A lysine on a helix of the target, a DUF86 domain-containing protein from Sporomusaceae, is the most distinctive residue of this site. The starting nanobody surrounds it with acidic side chains, loop backbone and a tryptophan.

Target: MVKRDVLERKLYQIEKSLRKIQVYTSMNYDEFISHPVARDVVEYNLFIIINCMIDIVNHIVADEELGEIDVLSDGFRILSDHGYWTKLQAAIYIKMVAFRNMIAHQYIDVDANVVYMILQEKLKDVETFKQQVIDKI

Starting nanobody: QVQLQESGGGLVQAGGSLRLSCAASGYTDSIDIMGWYRQAPGKEREFVAAISRSGRTYYADSVKGRFTISRDNAKNTVYLQMNSLKPEDTAVYYCAADLEGSWGFDYWGQGTQVTVSS

All structures and binding outcomes here come from computation, not experiment. Numbering is sequential along each chain, not by an antibody scheme. Mutations are always in the binder, and each mutant is made from and compared with the reference, the best design so far.

## Mutant 1

Y58→V + W103→E replaces a CDR2 tyrosine contacting target Y116, M117, Q120 and E121, and a CDR3 tryptophan that hydrogen-bonds target D125 in a pocket of L46, I50, M96, F99, I118, K122 and V126. The variant shows greatly reduced predicted binding. No reliable pose emerges, but a carboxylate probably suits this largely nonpolar pocket poorly.

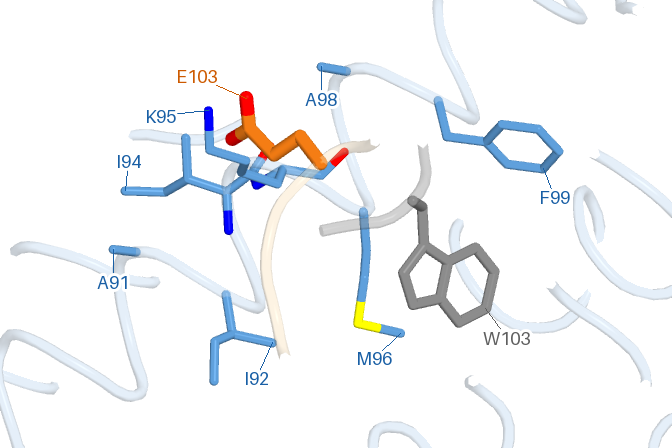
W103→E laid onto the earlier pose (old side chain gray, new orange), with target K95, M96 and F99 in blue. Each close-up shows one of several predicted models, with close polar atoms joined by dashes; the discussion ignores those that don't recur across predictions.

## Mutant 2

G101→P + F105→L changes a glycine grazing target I92, K95, K122 and D125, and a ring resting on target M117. Once these mutations are made, the modelled interaction is undermined. The pose is uncertain, though proline may restrict CDR3 unfavorably.

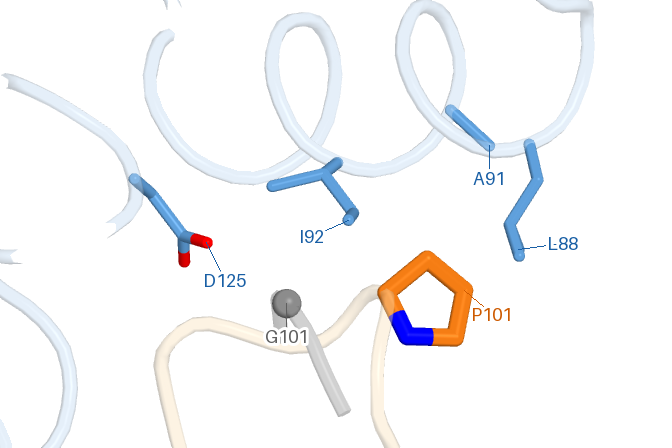
G101→P near target A91, I92 and D125.

## Mutant 3

L99→N + W103→Y alters the pocket tryptophan and a leucine whose backbone hydrogen-bonds target K122. Carrying both, the binder forms a weaker predicted interaction than the reference. The model settles on no dependable pose; tyrosine may fill the pocket less fully.

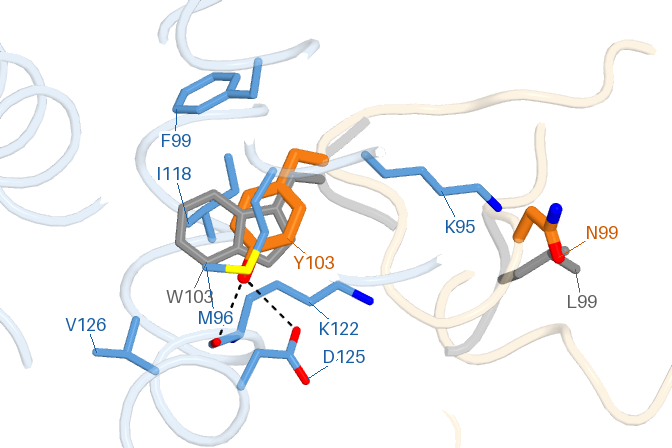
W103→Y and L99→N with target M96, F99 and K122.

## Mutant 4

M34→Y + F105→Y changes a CDR1 methionine without steady target contact and the ring on target M117. The variant shows improved predicted binding and becomes the reference. Binder Y34 stays off the interface, while Y105 lightly touches target N113, V114 and M117. Binder Y37 trades its hydrogen bond to target D111 for contact with N113, binder A50 meets target M117, and binder K64 loses its salt bridge to target D30. A small repositioning may underlie the gain, which neither mutation can claim alone.

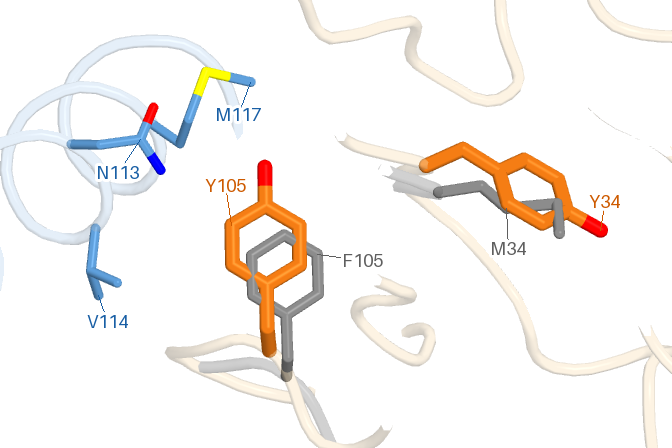
F105→Y and M34→Y with target N113, V114 and M117.

## Mutant 5

L99→Q + G104→V alters the leucine backbone-bonded to target K122 and a glycine grazing target V114. With these made, the predicted interaction is weakened. Binder V104 reaches target M102 and binder D106 pairs with target K95, but Q99 lacks the backbone bond, suggesting a distorted loop.

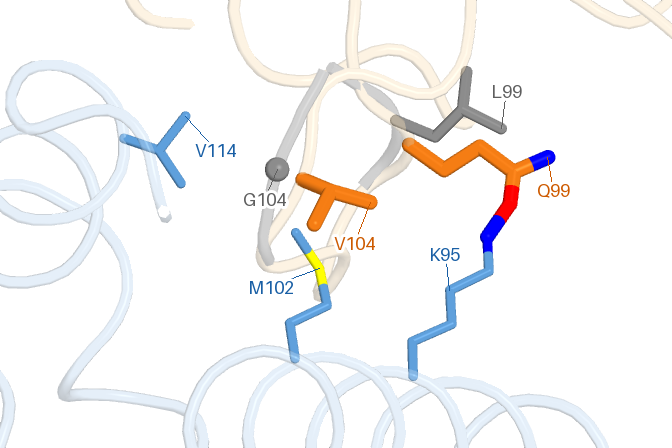
L99→Q and G104→V with target K95, M102 and V114.

## Mutant 6

G101→F + W103→M replaces the glycine beside target I92 and the pocket tryptophan. Carrying these, the binder forms a far weaker modelled interaction. Binder F101 lies against target A91, I92 and K95, but M103 misses target L46, I50, V126 and D125. Added surface contact apparently cannot offset an underfilled pocket.

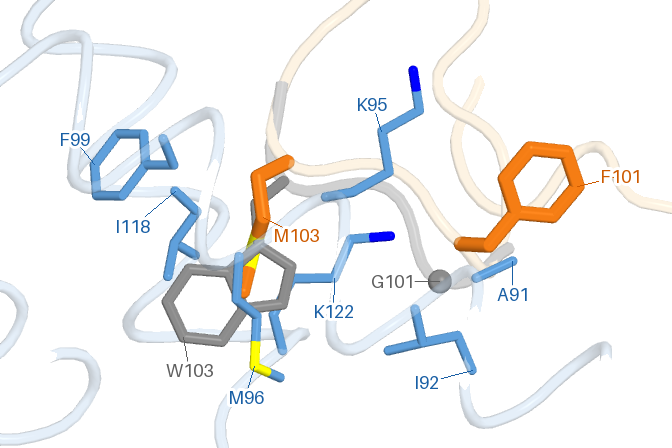
W103→M and G101→F with target I92, M96 and F99.

## Mutant 7

S102→D + W103→L changes a serine backbone-bonded to target K122, along with the pocket tryptophan. The variant shows sharply reduced predicted binding. Its placement is unreliable, but leucine is probably too short, and the aspartate might be repelled by target D125.

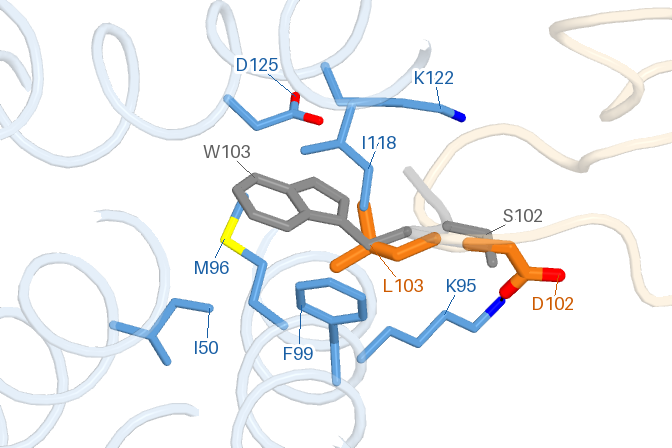
W103→L and S102→D with target F99, K122 and D125.

## Mutant 8

I33→L + Y105→F changes a CDR1 isoleucine lying against target M117 and E121, and the tyrosine skimming target N113, V114 and M117. Once both are made, the computed interaction is severely undermined. Binder L33 retains only target E121 and F105 has no steady contact, although binder F47 reaches target M117. Looser coverage by the mutated residues may be responsible.

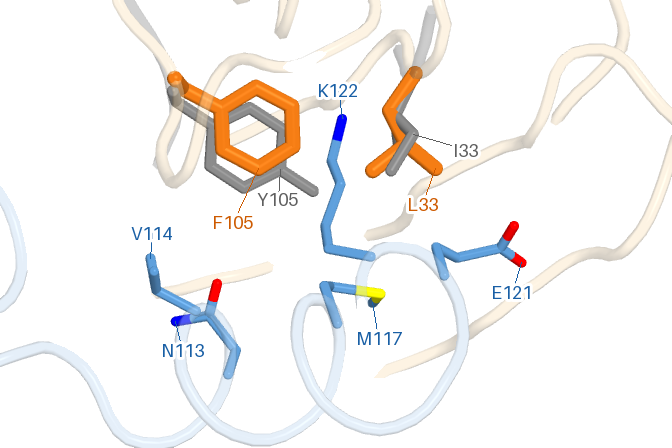
I33→L and Y105→F with target V114, M117 and E121.

## Mutant 9

R56→Y + Y105→F removes the same hydroxyl and an arginine that salt-bridges target E121 and hydrogen-bonds the target Q120 backbone. The resulting predicted interaction is much weaker than the reference's. No trustworthy pose is found, so the lost charge pair and hydroxyl are only candidate causes.

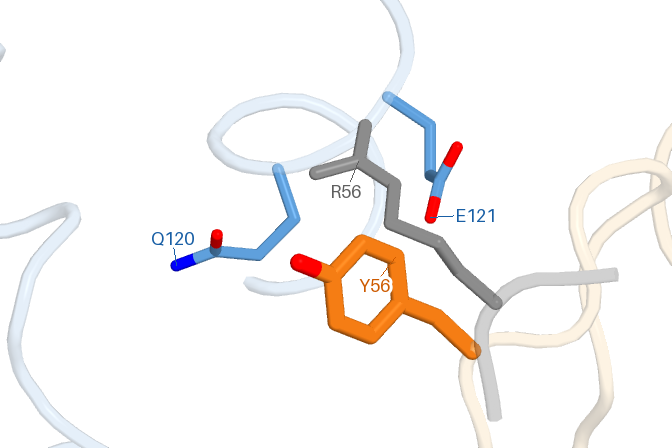
R56→Y near target Q120 and E121.

## Mutant 10

I33→L + L99→M changes the isoleucine on target M117 and E121 and the leucine backbone-bonded to target K122. The variant shows reduced predicted binding. Both new residues keep those contacts, leaving the decline largely unexplained. Elsewhere, binder F47 shifts from target N113 to M117, and binder Y58 leaves target Y116.

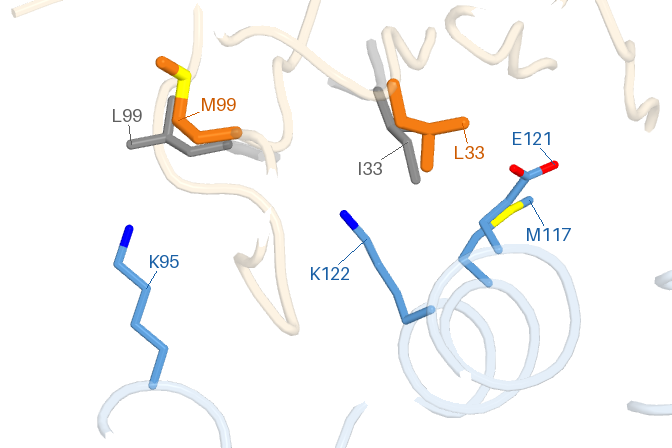
I33→L and L99→M with target M117, E121 and K122.

## Mutant 11

G101→P + Y105→L replaces the glycine near target I92 and the tyrosine near target N113. With both made, the modelled interaction is greatly weakened. Binder P101 meets target A91 and I92, while L105 only brushes target N113 and V114. Binder L99 loses its backbone bond to target K122, consistent with proline reshaping the loop.

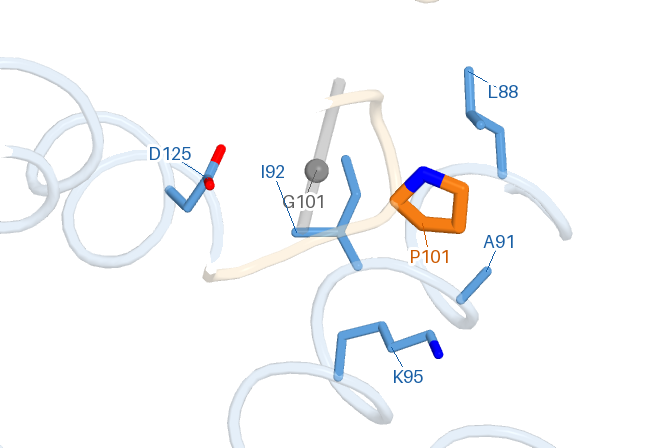
G101→P near target A91, I92 and K95.

## Mutant 12

D98→N + Y105→F neutralizes an aspartate salt-bridged to target K122 and removes the hydroxyl near target N113. Carrying these, the binder forms a far weaker predicted interaction. Binder N98 still hydrogen-bonds target K122, and F105 rests on target M117. Every Y105 replacement so far accompanies a large drop, suggesting that the hydroxyl matters.

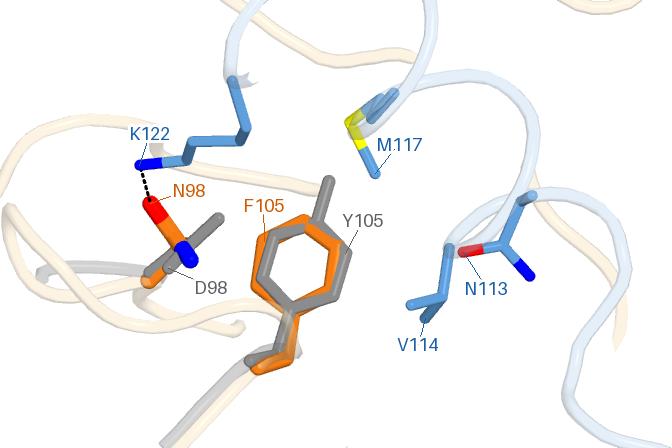
Y105→F and D98→N with target N113, M117 and K122.

## Mutant 13

G101→A + W103→F enlarges the glycine near target I92 and shrinks the pocket residue. The variant shows greatly reduced predicted binding. Binder A101 makes only glancing contacts. F103 keeps target M96, F99, I118 and K122 but misses L46, I50, V126 and D125, so aromatic character alone seems insufficient.

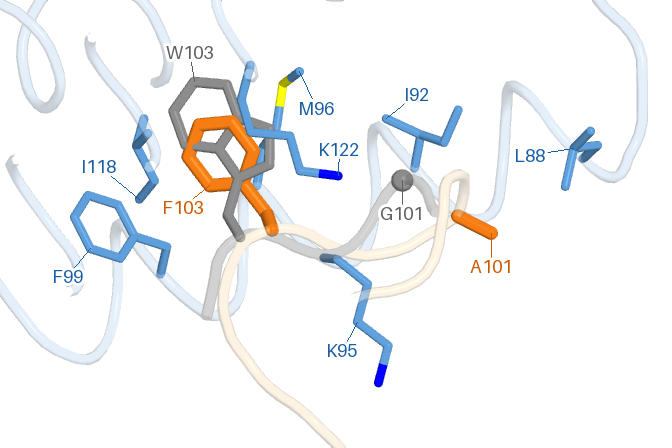
W103→F and G101→A with target I92, M96 and F99.

## Mutant 14

D98→N + E100→I removes the salt bridge to target K122 and a glutamate grazing target K95 and K122. Once these are made, the predicted interaction is roughly preserved, and the reference stands. Binder N98 hydrogen-bonds target K122 and touches M117, while I100 has no steady contact. Both charges appear dispensable, pointing to Y105→F as the main liability in mutant 12.

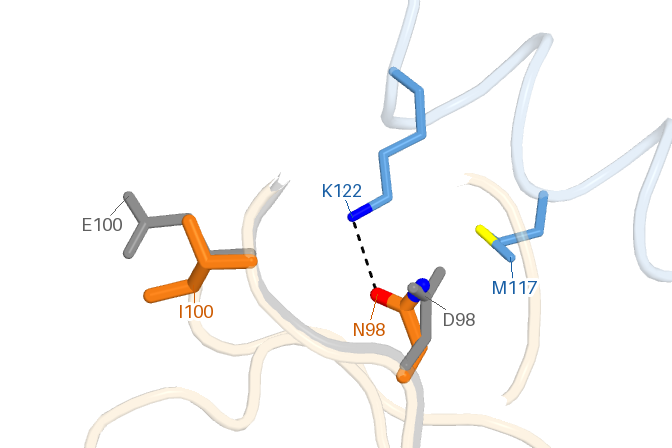
D98→N and E100→I with target M117 and K122.

## Mutant 15

R53→S + D98→M changes a CDR2 arginine without steady contact and the aspartate paired with target K122. Carrying both, the binder forms a far stronger predicted interaction and becomes the reference. Binder S53 remains out of contact, while M98 lies against target K122. Binder S102 gains a hydrogen bond to target K95, and binder Y105 settles onto target V114. Nonpolar contact may serve better here than a charge that is costly to desolvate, though R53→S could also contribute.

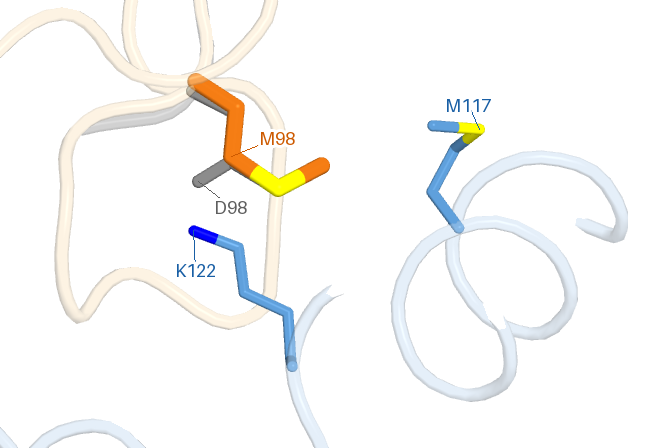
D98→M near target M117 and K122.

## Mutant 16

S52→N + E100→I changes a serine hydrogen-bonded to target E121 and the glutamate grazing target K122. The variant shows essentially unchanged predicted binding and is not kept. Binder N52 and I100 reproduce the earlier contacts, which probably explains the tie.

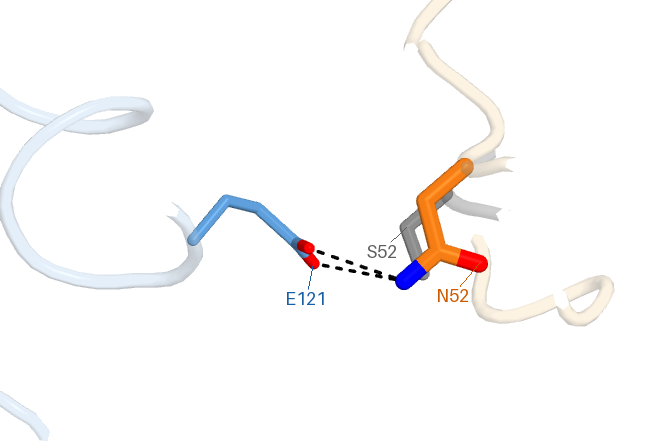
S52→N beside target E121.

## Mutant 17

S52→N + Y58→M changes that serine and the tyrosine that covers target Y116, M117 and Q120 and hydrogen-bonds E121. With both made, the modelled interaction is strengthened, giving a new reference. Binder N52 keeps the bond to target E121 and adds M117, while M58 spans target Y29, N113, Y116 and M117. Binder K64 regains its salt bridge with target D30, although binder D32 now lies near the like-charged target E121. Since S52→N made no evident difference in mutant 16, the flexible methionine is the likelier contributor, though it is never tested alone.

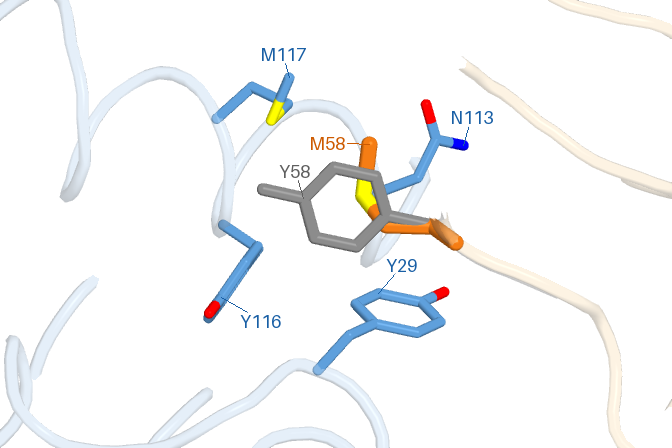
Y58→M, with the old binder laid onto the new pose, near target Y29, N113, Y116 and M117.

## What the target wants

The best design is mutant 17, which carries M34→Y + S52→N + R53→S + Y58→M + D98→M + F105→Y. It has a confidently modelled interface and far better predicted binding than the start.

Final nanobody: QVQLQESGGGLVQAGGSLRLSCAASGYTDSIDIYGWYRQAPGKEREFVAAINSSGRTMYADSVKGRFTISRDNAKNTVYLQMNSLKPEDTAVYYCAAMLEGSWGYDYWGQGTQVTVSS

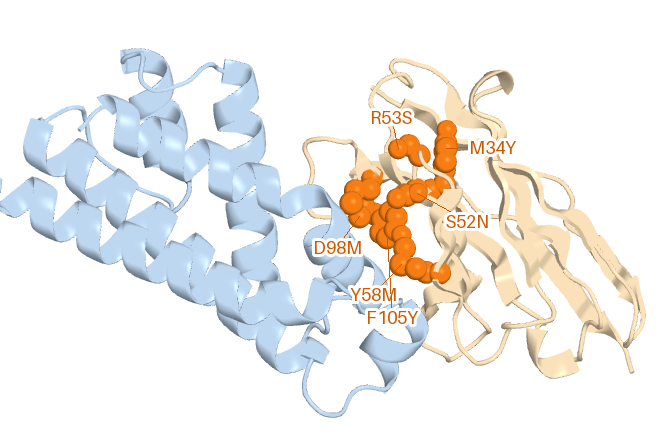
The final complex, with the target pale blue, the binder pale orange and side chains that differ from the start as orange spheres.

The predictions favor tryptophan at binder position 103, filling the nonpolar pocket and hydrogen-bonding target D125. They also favor tyrosine at binder 105, which in the final model hydrogen-bonds target N113 and rests on V114. Target K122 is held by the CDR3 backbone at 99, 100 and 102 and by a salt bridge from binder D32.

Methionines at binder 58 and 98 appear to suit the patch around target V114, Y116 and M117, and position 98 needs no negative charge. Binder 52 accepts serine or asparagine as a partner for target E121, and the side chain at binder 100 seems tolerant.

The predictions disfavor smaller or charged residues at binder 103 and loss of the hydroxyl at 105. Replacing binder I33, R56, L99, G101, S102 or G104 also accompanies weaker predicted binding, but because mutations always come in pairs, individual blame remains an inference.